# Shaping a nanobody against a WYL domain-containing protein

The starting design is a 117-residue nanobody aimed at a WYL domain-containing protein from Planctomycetota.

Target: MADSIRRILTQAARRSDDLVVQFDYCDAKGQTTRRVVSPIRFVSQDRFLGLCLCREEPRQFYLDRCSNAELLNAADVLMPMPMLATAG

Starting nanobody: EVQLVESGGGLVQPGGSLRLSCAASGGDSSSNTVGWFRQAPGKEREFVAAIHTLFGFTAYADSVKGRFTISADNSKNTAYLQMNSLKPEDTAVYYCAKGFRWEGADWGQGTLVTVSS

Predicted complex (target, then binder):
């Protein structure tokens, strides 16, 4: 099947003012963390350069270490998720 | 440790405008997400607006879209909420908050906004 993360990253890069990508990233030590990233560009067939919204640092990410990739509106990332149950 | 101080609240007539400020001081915070929440008497605290101060992404509650504008001045470590076309239902204590996705966020003490004739 076509690589869905590559399509999601391309969509977010084309609309970088509005879209970001959330994914689980498995580092070289096997530890998995949730990342929210504004993708910049592909640097090779296997890697892309992105900016983590939490840290402001450009980082290279291996595509095959990303899982559960999801395209998100940047505005939705700024909204409080737990407050949906308590929204007033 | 980051301290947030809100200012700019007050009494205003319906249709009026106010500009709230949130000055951050102390600590070296890596969070670039700043926002405003409000709590009306007898109601739950609700989200109003947020900005990612580096990327400029903004978000607004539906109830304030088109009337409120959030902005930031990174040189002053200050975020602003311009509130136009104010309505009585905007009456609340407005709180500034700073923290990515509001987890472990720092909160100000609040500034009261009253919209009444």

Numbering runs sequentially along each chain, not by an antibody scheme. Every structure and binding change here is computed by a model, and none is measured.

The nanobody's CDR2 loop lies across a largely hydrophobic patch that includes target L51 and L53, while CDR1 reaches target E56. CDR3 and the framework residues F37 and F47 meet the target's V77 to P80 stretch. Each step alters the best design so far, called the reference.

Step 1. H52→Q, F55→V and T58→K all alter CDR2. H52 hydrogen-bonds to the backbone of target L53, F55 rests on target L51 and L53, and T58 grazes target A75 and L78. Against the target, this form is predicted to perform worse than the starting design. The model cannot place it reliably, and no single change can be blamed.

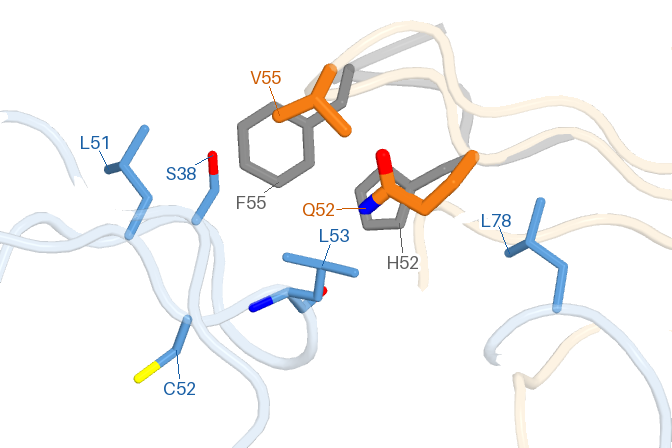
F55→V and H52→Q, laid onto the earlier pose near target L51 and L53, with old side chains gray, new ones orange and target residues blue. Each close-up shows one of several predicted models, with close polar atoms joined by dashes; the description keeps to bonds found in a majority of the models.

Step 2. F100→R replaces a CDR3 ring lying against target V36, L53, C54 and V77. Predicted binding drops, and no dependable pose emerges. A charged side chain probably suits this nonpolar pocket poorly.

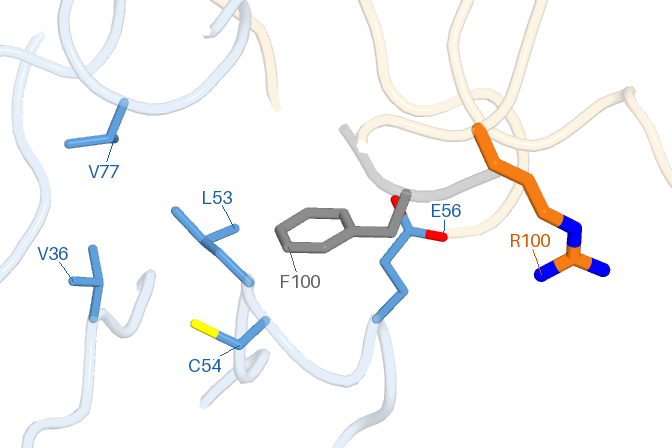
F100→R beside target V36, L53, C54 and V77.

Step 3. S30→L, A59→P and F100→V span all three loops. S30 brushes target C54 and E56, A59 sits against target A75, L78 and M79, and F100 occupies its pocket. Introducing them decreases predicted affinity and leaves the pose uncertain. Valine may underfill the pocket, or proline may distort CDR2.

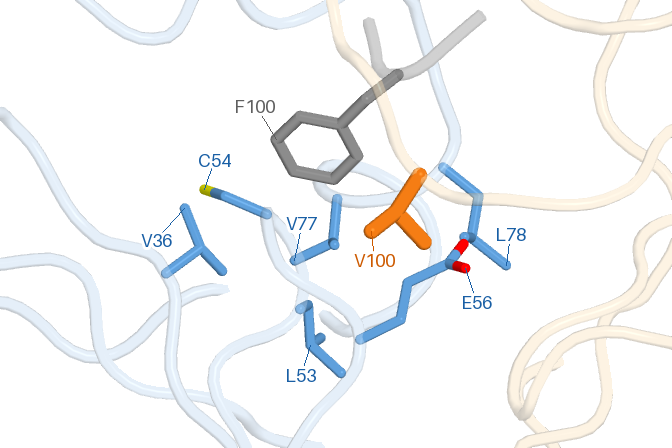
F100→V among target V36, L53, C54 and V77.

Step 4. H52→Q and F55→V return, now with F57→L, at a position touching target D17, V20, L53 and A74. With these in place, the binder is predicted to far outperform the reference, and it becomes the new one. The pose shifts. L57 adds contacts with target D18 and L78, V55 rests on target L51, and Q52 hydrogen-bonds to target E56, as do S31, N32 and T33 of CDR1. Smaller CDR2 side chains plausibly let the nanobody settle where CDR1 can grip that glutamate.

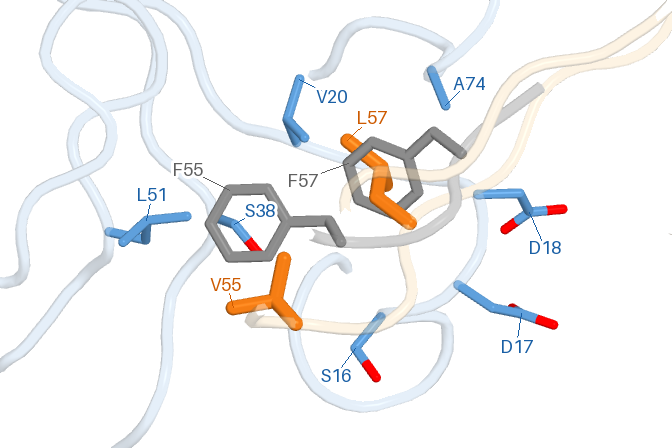
F57→L and F55→V near target D17, D18, V20, L51 and A74.

Step 5. V55→N, G56→S and L57→R make CDR2 more polar. V55 contacts target L51, G56 skims target D17, and L57 nestles among target V20, L53, A74 and L78. This form is predicted to perform far worse than the reference and has no trustworthy pose. Losing hydrophobic packing at 55 and 57 is the likely cost.

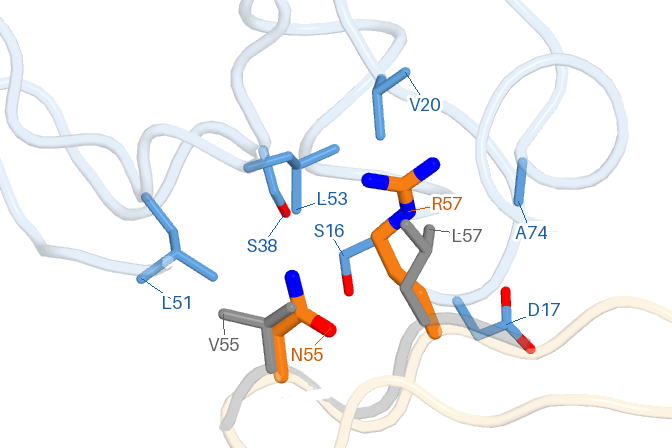
L57→R and V55→N, laid onto the earlier pose near target V20, L51, L53 and A74.

Step 6. T58→K comes alone. In the reference, T58 hydrogen-bonds to the backbone of target D17 through both its backbone and its side chain. Predicted binding rises sharply, making this the reference. K58 keeps only the backbone bond, so the contacts do not explain the gain, though a positive charge near acidic target D17 and D18 may help. This design differs from the step 1 variant only by F57→L, which shows how much that leucine matters in this combination.

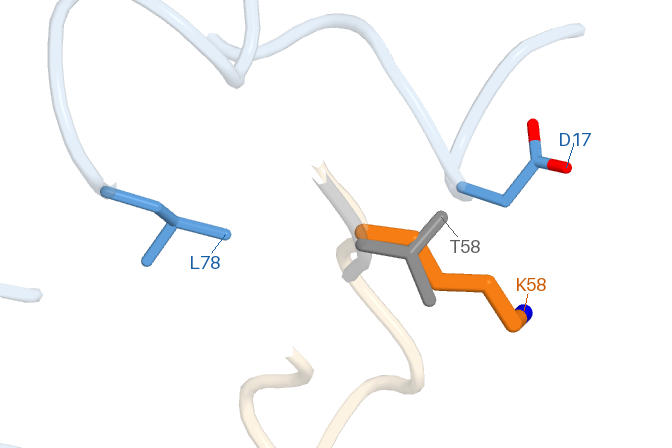
T58→K beside target D17 and L78.

Step 7. L54→A, A59→P and R101→H come next. L54 leans on target L51, A59 on target A75 and L78, and R101 hydrogen-bonds to the backbone of target D76 and V77. Introducing the trio greatly decreases predicted affinity, and the model finds no firm placement. Each change disturbs a separate contact, so any could contribute.

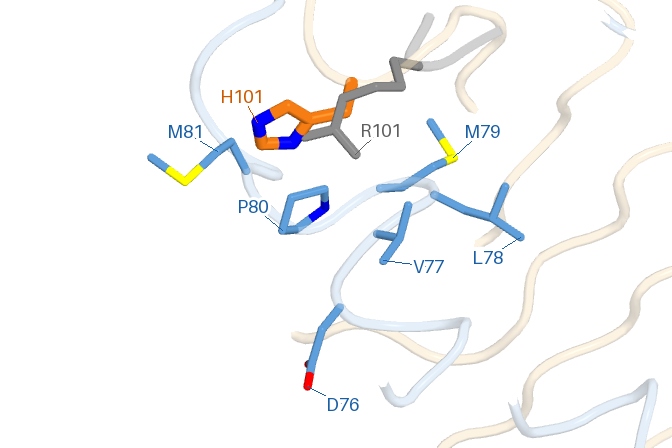
R101→H along the target's D76 to M81 stretch.

Step 8. S31→P replaces a CDR1 serine that hydrogen-bonds to target E56. With proline in place, the binder is expected to underperform the reference. P31 still touches the glutamate but has neither a hydroxyl nor a backbone NH to offer, which probably explains the loss.

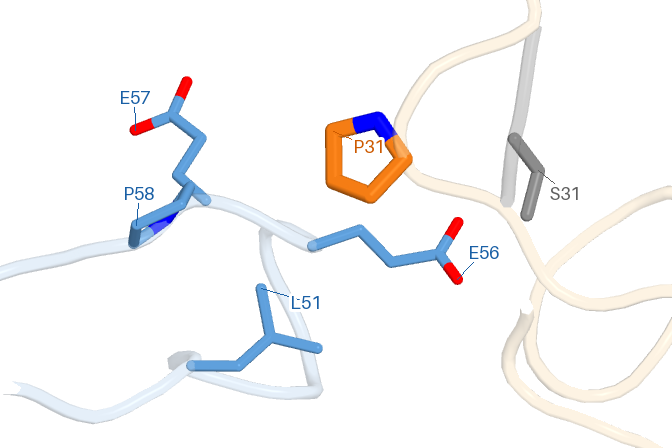
S31→P near target E56, with the old binder laid onto the new pose.

Step 9. Q52→H and K58→T restore starting residues, alongside W102→F. Q52 bonds to target E56 and K58 to the backbone of target D17, while W102 covers target P80 and bonds to the backbone of target L78. Against the target, this form is predicted to do far worse. H52 returns to target L53, position 58 and T33 lose their bonds to target D17 and E56, and F102 keeps only the P80 contact. Undoing parts of earlier gains is a likely cause.

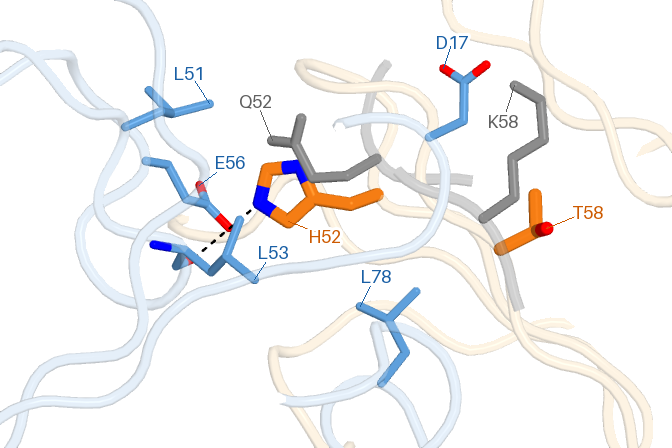
Q52→H and K58→T near target D17, L53 and E56.

Step 10. K58→T, R101→G and W102→F alter residues that bond to the target backbone at D17, at D76 and V77, and at L78, respectively. Predicted binding drops steeply, with no credible pose. Neither glycine nor phenylalanine has a side-chain donor, so CDR3 may lose its hold, on top of the cost of giving up K58.

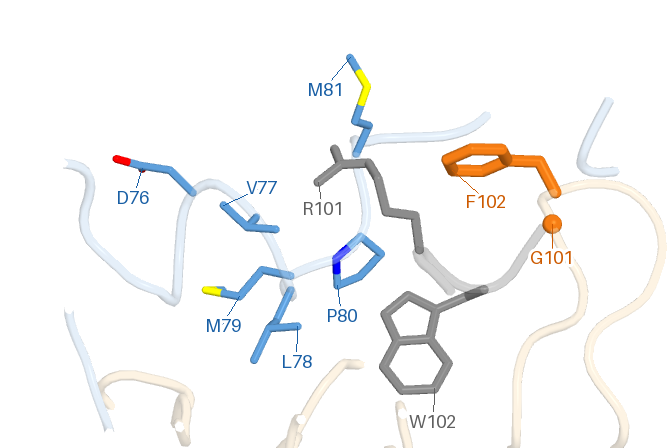
W102→F and R101→G, laid onto the earlier pose along target D76 to M81.

Step 11. Q52→H, R101→L and W102→F replace the glutamine at target E56 and both CDR3 residues that bond to the target's D76 to L78 backbone. Introducing them greatly lowers predicted affinity, and the placement is again unresolved. Weakening polar anchors on two loops at once may be too much.

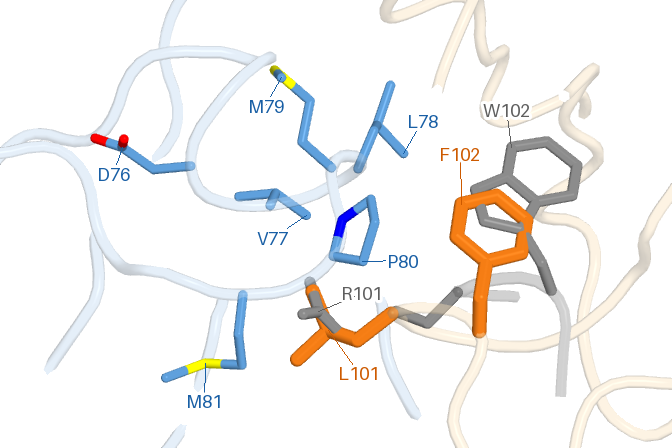
R101→L and W102→F beside target D76 to M81.

Step 12. D28→T and G56→N accompany W102→F. D28 has no steady target contact, G56 skims target D17, and W102 meets target L78 and P80. With these in place, the binder is predicted to outperform the reference and replaces it. T28 stays clear of the target, N56 brushes target S16 and D17, and F102 keeps the P80 contact. R101 gains a bond to the backbone of target M79, perhaps offsetting tryptophan's lost one. No change can be credited alone, but W102→F now looks unlikely to be the sole cause of the earlier losses.

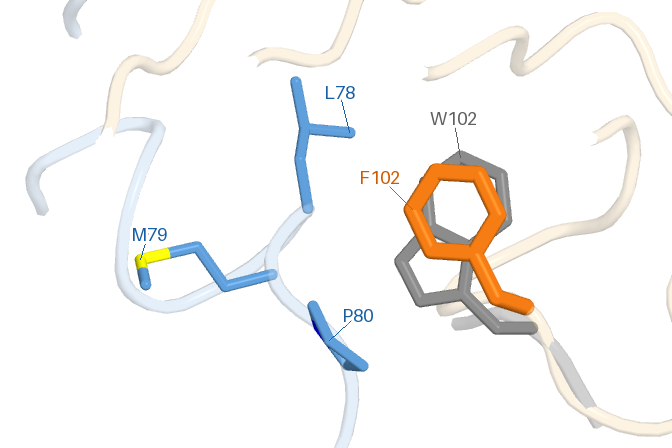
W102→F beside target L78, M79 and P80.

Step 13. S31→K, V55→L and F102→T replace the serine bonded to target E56, the valine against target S38, I40 and L51, and the ring on target P80. This form is predicted to perform far worse, and its pose is uncertain. Lysine may be too long to mimic serine, leucine may crowd its site, and threonine offers little surface to the proline.

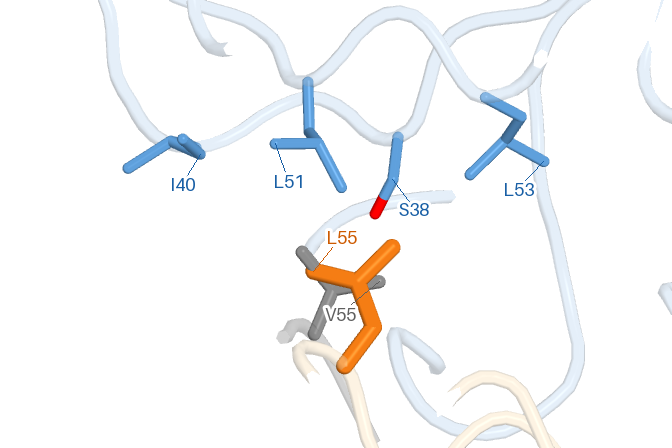
V55→L among target S38, I40, L51 and L53.

Step 14. R101→L isolates the arginine, which now bonds to the backbone of target D76, V77 and M79. Predicted binding drops. L101 touches target L78 but makes none of those bonds, and F100 loses contact with target V77. The exposed carbonyls at this helix end probably need a hydrogen-bond donor.

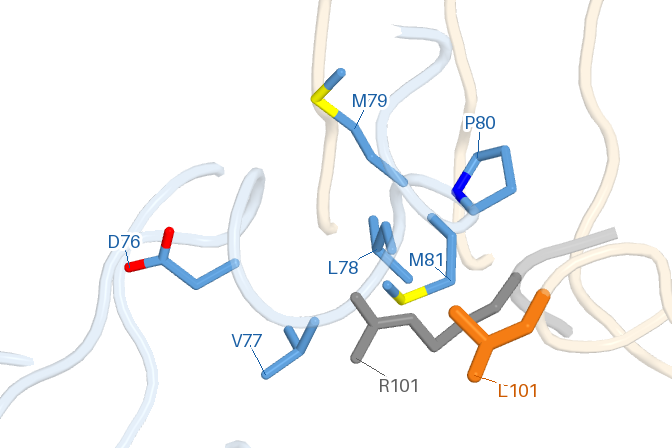
R101→L along target D76 to M81.

Step 15. Q52→K, A59→W and F100→H alter packed positions. Q52 meets target L51 and E56, A59 meets target A75 and L78, and F100 meets target L53, C54, E56 and V77. Introducing these sharply reduces predicted affinity, leaving no convincing pose. Tryptophan may not fit where alanine sits, and histidine brings polarity to a mostly nonpolar pocket.

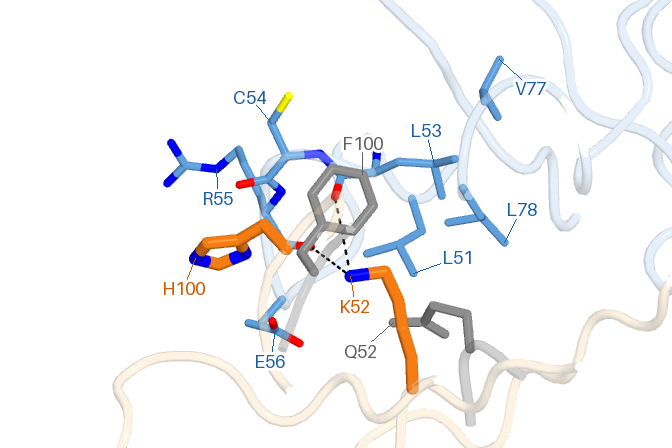
F100→H and Q52→K near target L51, L53, C54, E56 and V77.

Step 16. T33→S, F100→S and F102→L shrink the threonine bonded to target E56 and the rings against target L53 and P80. With them in place, the binder is predicted to fall far short of the reference. The pose moves, S33 only grazes the target, S100 and L102 make no lasting contact, and F47 leaves target P80. The rings probably help seat the whole nanobody.

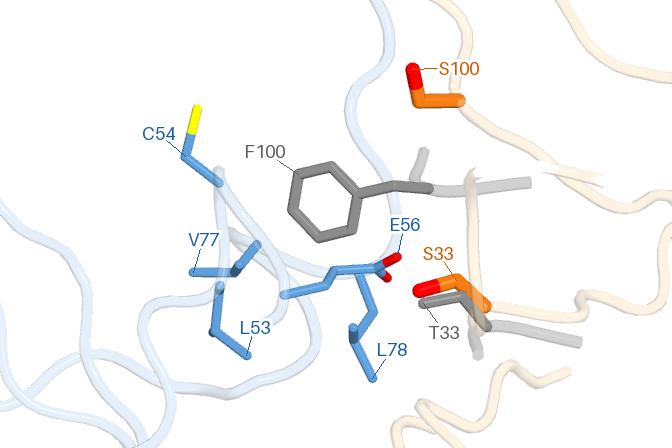
F100→S and T33→S near target L53, C54, E56 and L78.

Step 17. R101→H, alone this time, replaces the arginine bonded along the target backbone. Against the target, this form is predicted to perform worse than the reference. H101 bonds only to target V77, and F100 loses its contact there. Histidine seems too short, with too few donors, to stand in for arginine.

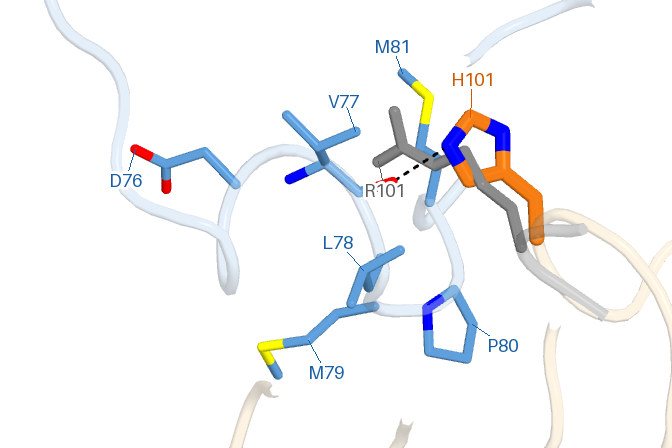
R101→H along target D76 to M81.

The best design is the one from step 12, carrying D28→T, H52→Q, F55→V, G56→N, F57→L, T58→K and W102→F. It has a confidently modelled interface and is predicted to bind far better than the start.

Final nanobody: EVQLVESGGGLVQPGGSLRLSCAASGGTSSSNTVGWFRQAPGKEREFVAAIQTLVNLKAYADSVKGRFTISADNSKNTAYLQMNSLKPEDTAVYYCAKGFRFEGADWGQGTLVTVSS

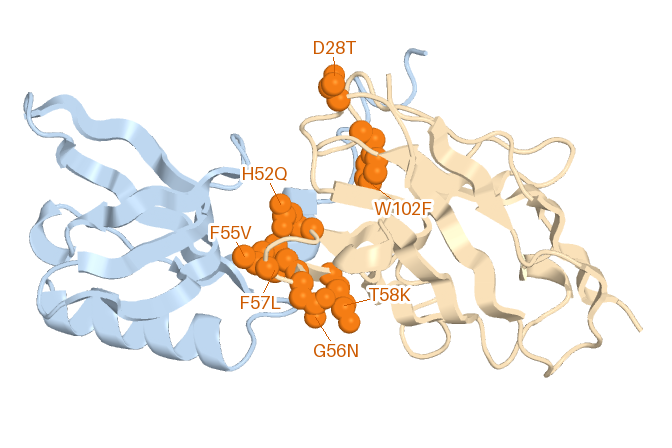
The whole final complex, with the target pale blue, the binder pale orange and side chains that differ from the start as orange spheres.

For this target, the predictions favor hydrogen-bonding groups around its E56, supplied by binder S31, T33, Q52 and the N32 backbone. Its hydrophobic patch suits moderate aliphatic side chains at binder 54, 55 and especially 57, with lysine at 58 and a small residue at 59. In CDR3, they favor phenylalanine at 100 against target L53 and C54, arginine at 101 for the target's backbone carbonyls, and an aromatic ring at 102 joining F37 and F47 on target P80.

Single changes argue against proline at binder 31, arginine at 100, and leucine or histidine at 101. Grouped changes, less decisively, warn against polar residues at 55 and 57, proline or bulk at 59, and giving up either CDR3 ring.